Target, a cysteine-rich CPCC domain-containing protein from Cellulomonas: MAGAYGWTTAPDADACRVCGWDLGEPGWTQEPQYVICPCCGAEAGVDDLDERMARAYLIRWIAGGGRWFAAAERPARWSLTSHLSRVGLSVSRAEFPRS

Starting antibody Fv: VH: DVQLQESGPSLVKPSQTLSLTCSVTGDSVRTGRWSWIRKFPGNRLEYMGYVFNRGYTDYNPSLKSRISITRDTSKNQYYLDLNSVTTEDTATYYCANRILDYWGQGTLVTVSA VL: DIVLTQSPATLSVTPGNSVSLSCRASQSVSFKLHWYQQKSHESPRLLIKYADTLASGIPSRFRGRGRGTRFRLSINSVETEDFGMYFCQQTGGLPFTFGGGTKLEIK

All structures and binding effects here are computed, not measured. Numbering runs sequentially along each chain and follows no antibody scheme.

The site is rich in acidic residues, with hydrophobic patches among them. Target E43 forms salt bridges with heavy-chain R98 and light-chain K32 and a hydrogen bond with light-chain Y50. Light-chain F31 and Y50 lie against target V46, and light-chain L94 covers target F69 and A70. From CDR-H2, heavy-chain N53, R54 and Y56 meet target E25, G24 and E73, respectively. The starting design is the first running best.

## Candidate 1

Carrying heavy-chain R33Y, the modelled complex appears about as stable as the running best. The CDR-H1 arginine only grazes target I36, whereas tyrosine rests against V35 and I36 and hydrogen-bonds to the I36 backbone. The added contacts bring no clear benefit, and the swap is not kept.

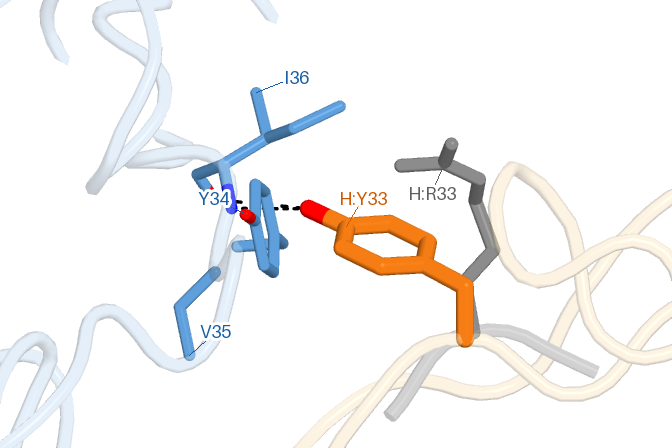
Heavy-chain R33Y, with the old side chain in gray, the new one in orange and target Y34, V35 and I36 in blue. Dashes in these pictures mark polar contacts in a single prediction; the discussion ignores those that don't recur across predictions.

## Candidate 2

The variant with heavy-chain N53H/R98N and light-chain Y50W is predicted to bind far less strongly than the running best. It has no reliable pose, so its new contacts are unknown. The swaps alter a contact with target E25 and remove both a charge and a hydroxyl that engage target E43. Losing those partners is a plausible cause, but no single swap can be blamed.

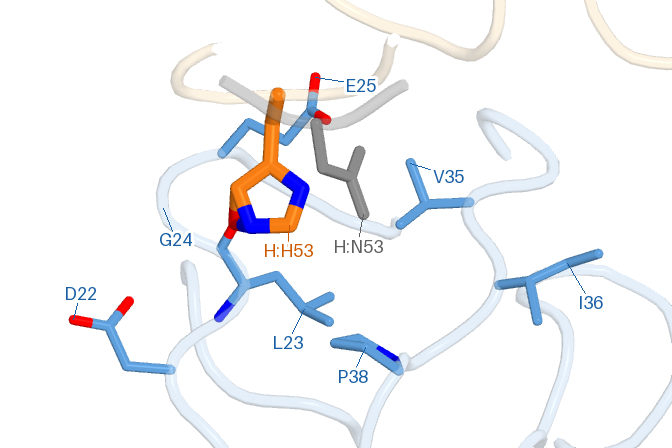
Heavy-chain N53H, with target D22 through E25, V35, I36 and P38.

## Candidate 3

For light-chain F31Y/Y50R, the predicted strength of binding shrinks sharply. Both original rings lie against target V46, and the replacements cannot be placed with confidence. Arginine might seem suited to nearby target E43, but the pair makes a hydrophobic contact more polar, which may be the cost.

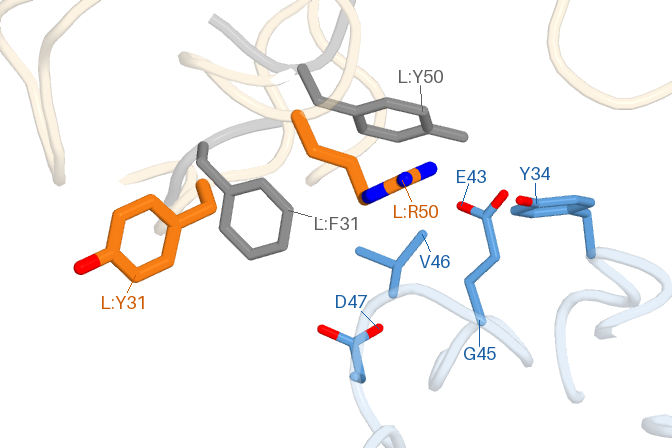
Light-chain F31Y/Y50R, with target Y34, E43, V46 and D47.

## Candidate 4

With light-chain Y50D, the computed complex appears far less stable than the running best, and no dependable pose emerges. This isolates the CDR-L2 tyrosine. Aspartate has no ring to cover target V46 and puts a negative charge where a hydroxyl bonded to target E43, so lost packing and repulsion probably both contribute.

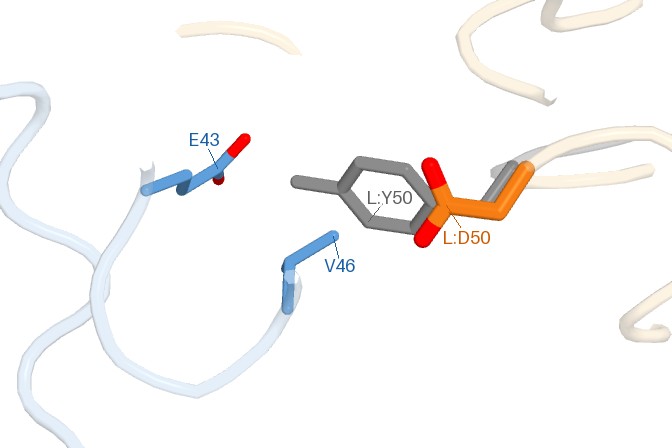
Light-chain Y50D laid onto the earlier design's pose, with target E43 and V46.

## Candidate 5

Combining heavy-chain R33K with light-chain F31Y gives a variant expected to bind much less strongly than the running best. The old residues brush target I36 and rest on target V46, respectively; the new contacts are unresolved. Light-chain F31Y recurs from candidate 3, which casts suspicion on its added hydroxyl without isolating it.

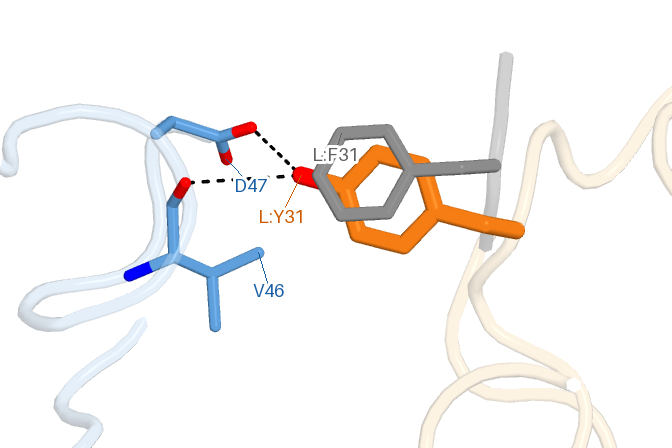
Light-chain F31Y, with target V46 and D47.

## Candidate 6

For light-chain G93P, predicted binding falls steeply. The CDR-L3 glycine makes only glancing contact with target F69, and the proline variant has no trustworthy pose. Proline restricts the backbone and may distort the loop that sets light-chain L94 against target F69 and A70.

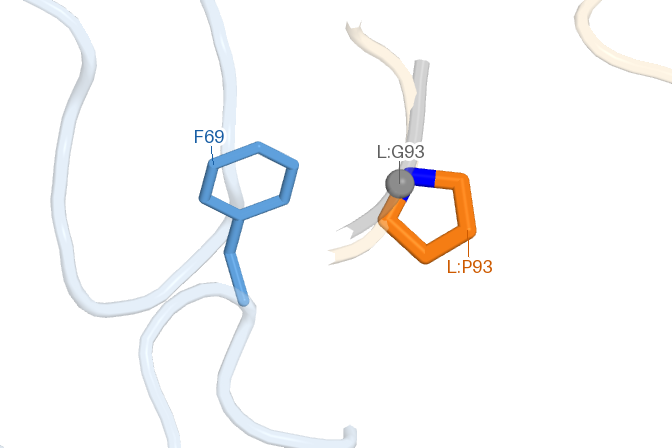
Light-chain G93P laid onto the earlier design's pose, with target F69.

## Candidate 7

Carrying light-chain F31I, the modelled complex appears about as stable as the running best, which stays unchanged. Phenylalanine sits against target V46, while isoleucine hardly reaches it. An aromatic ring therefore seems dispensable at this CDR-L1 position.

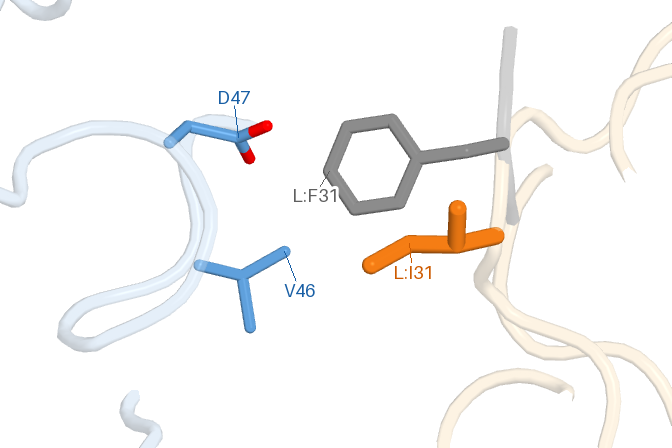
Light-chain F31I, with target V46 and D47.

## Candidate 8

The light-chain K32R variant is predicted to bind far less strongly than the running best. Lysine forms salt bridges with target E43 and D47, while arginine yields no settled pose. Since the charge is conserved, the bulkier guanidinium group may simply fit poorly between these acids.

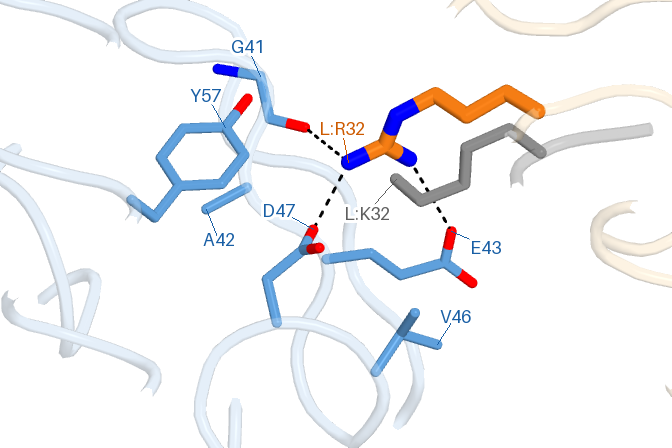
Light-chain K32R, with target G41, E43, V46 and D47.

## Candidate 9

For heavy-chain Y50R, the computed strength of binding drops greatly. This CDR-H2 tyrosine has no persistent target contact and the variant cannot be placed reliably, so contacts do not explain the loss. The ring may support the antibody's own loops.

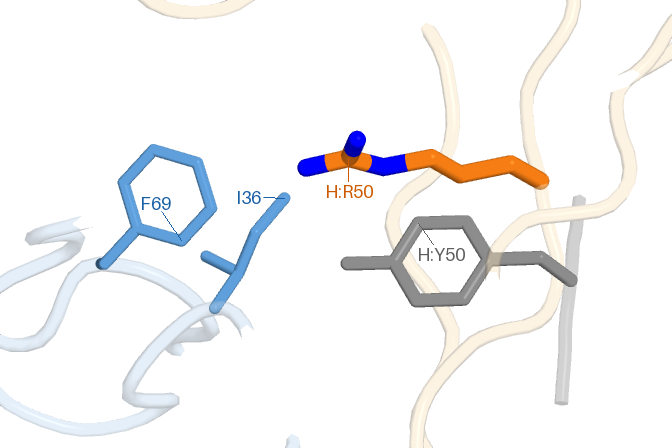
Heavy-chain Y50R, with target I36 and F69.

## Candidate 10

Carrying heavy-chain Y56R/D58Y/I99P, the modelled complex appears more stable than the running best and takes its place. Heavy-chain position 56 trades packing against target E73 for a salt bridge with E25 and a hydrogen bond to the L23 backbone. Heavy-chain position 58 has no lasting target contact before or after, and I99P gives up a faint touch on target E43.

Elsewhere, light-chain K32 loses its bridge to target E43, and light-chain R67 comes near the like-charged target R60. The new arginine suits the acidic loop, but this candidate alone cannot divide the credit.

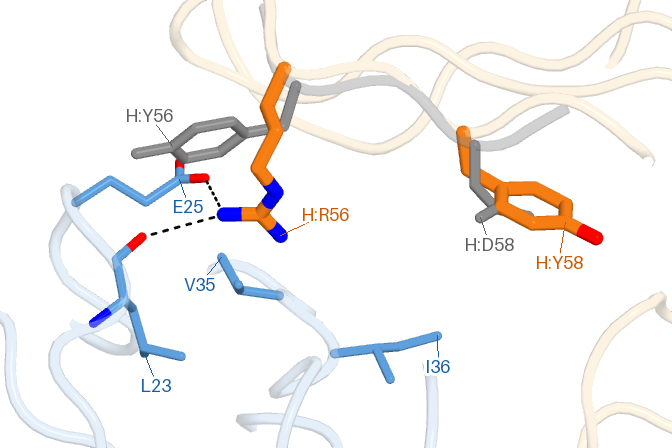
Heavy-chain Y56R/D58Y, with the old binder laid onto the new pose beside target L23, E25, V35 and I36.

## Candidate 11

The heavy-chain R56Y variant is predicted to bind less strongly than the running best. The restored tyrosine skims target P38 and E73, and the bonds to target L23 and E25 disappear. This reversal isolates position 56 and supports a contribution from the arginine, which stays.

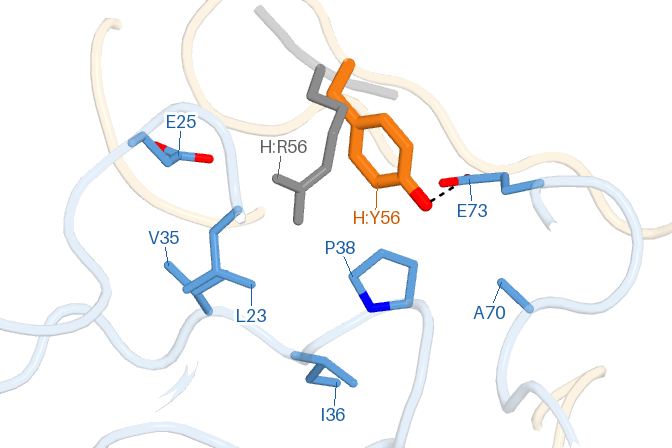
Heavy-chain R56Y, with target L23, E25, P38 and E73.

## Candidate 12

For heavy-chain R56F with light-chain F31P/K32R, predicted binding weakens drastically, leaving no credible pose. The replaced residues engage target L23, E25, V46 and D47. Removing heavy-chain R56 and introducing light-chain K32R are each unfavorable in earlier candidates, so the proline's share is unknown.

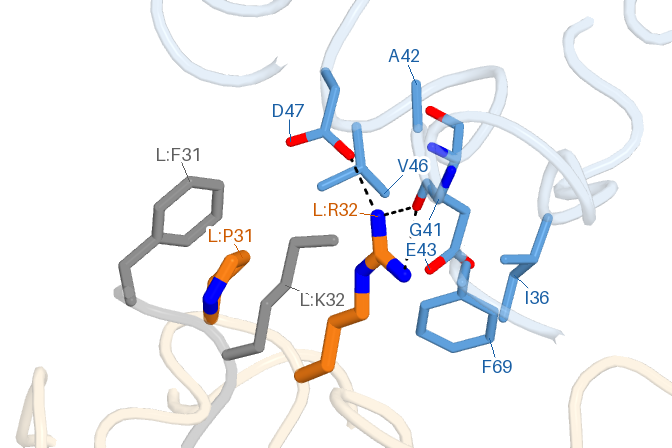
Light-chain F31P/K32R, with target G41, E43, V46 and D47.

## Candidate 13

With heavy-chain R33Y and light-chain F31V, the computed complex appears more stable than the running best, and both swaps carry forward. Tyrosine replaces faint contacts with target Y34, I36 and E43 by a hydrogen bond to the I36 backbone. Valine only brushes target V46, where phenylalanine packed.

Light-chain Y50 also settles against target E43, and light-chain R67 is no longer close to target R60. Heavy-chain R33Y alone is neutral in candidate 1, so the gain may depend on the valine, the changed background or both.

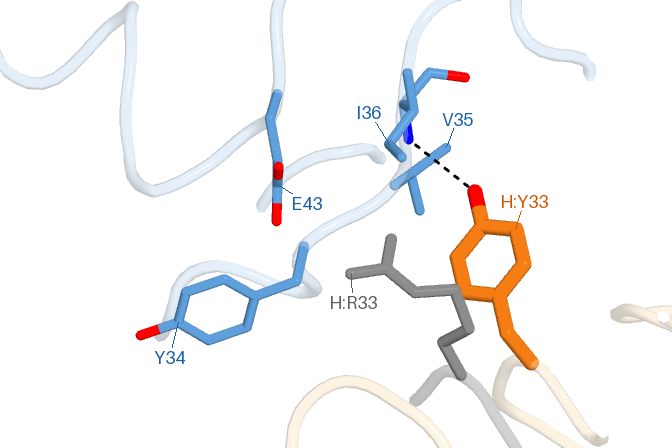
Heavy-chain R33Y, with target Y34, V35, I36 and E43.

## Candidate 14

The heavy-chain N53S variant is expected to bind more strongly than the running best and replaces it. Asparagine and serine both touch and hydrogen-bond to target E25, so the visible gains lie with their neighbors. Heavy-chain G32 adds a backbone hydrogen bond to target E25, and heavy-chain R54 gains salt bridges with target D14 and D22. The smaller side chain may let the loops seat more closely.

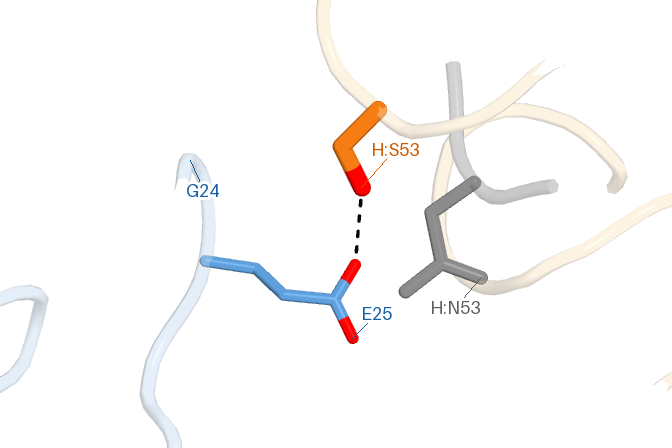
Heavy-chain N53S, with target G24 and E25.

## Candidate 15

For heavy-chain T57Y, the predicted strength of binding persists at about the same level. Threonine has no regular target contact, and tyrosine just reaches target E73, while heavy-chain R56 gains packing against target P38. These additions seem peripheral, and the swap is not kept.

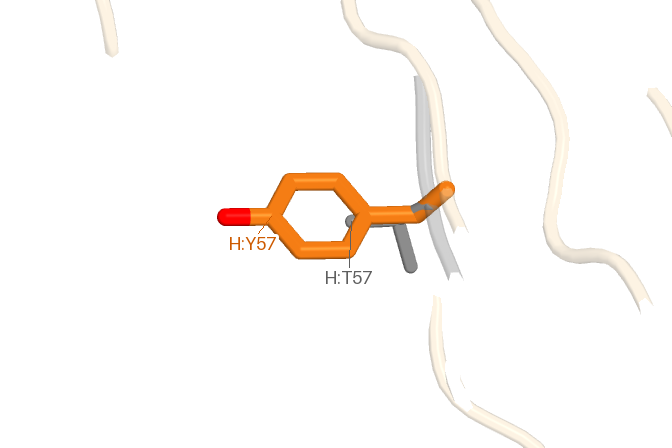
Heavy-chain T57Y, with no target residue close enough to be drawn.

## Overall best

Candidate 14 is the overall best, with far stronger predicted binding than the start and a confidently modelled interface. It carries heavy-chain R33Y/N53S/Y56R/D58Y/I99P and light-chain F31V.

Final sequence: VH: DVQLQESGPSLVKPSQTLSLTCSVTGDSVRTGYWSWIRKFPGNRLEYMGYVFSRGRTYYNPSLKSRISITRDTSKNQYYLDLNSVTTEDTATYYCANRPLDYWGQGTLVTVSA VL: DIVLTQSPATLSVTPGNSVSLSCRASQSVSVKLHWYQQKSHESPRLLIKYADTLASGIPSRFRGRGRGTRFRLSINSVETEDFGMYFCQQTGGLPFTFGGGTKLEIK

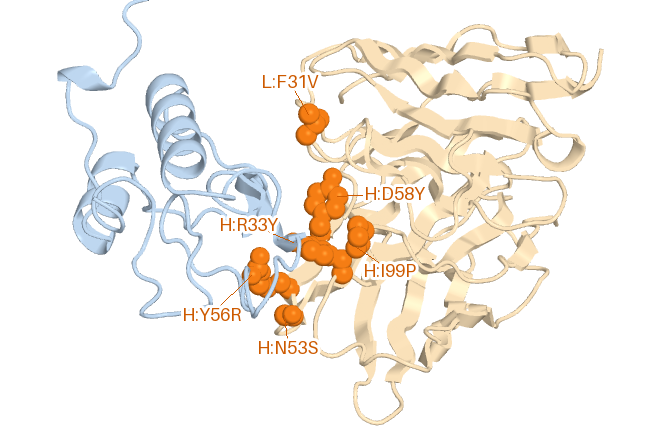
The final complex, with the target in pale blue, the binder in pale orange and side chains that differ from the start as orange spheres.

## What this target wants

The predictions favor positive side chains placed precisely against the target's acids. In the final model, heavy-chain R54 pairs with target D14 and D22, heavy-chain R98 with target E43, and light-chain K32 with target E43 and D47. Heavy-chain R56 holds the target L23 backbone and here bridges to E73 instead of E25.

Around these charges, they favor a small polar serine at heavy-chain 53 and, alongside light-chain V31, a tyrosine at heavy-chain 33 that bonds to the target I36 backbone. Aromatic and aliphatic side chains supply the packing: heavy-chain F52 on target G24, E25 and V35, light-chain Y50 on target Y34, E43 and V46, and light-chain L94 on target F69 and A70.

They disfavor an acid at light-chain 50, proline at light-chain 93, and arginine at light-chain 32 or heavy-chain 50. Even on this acidic surface, positive charge appears to help only where the side chain fits.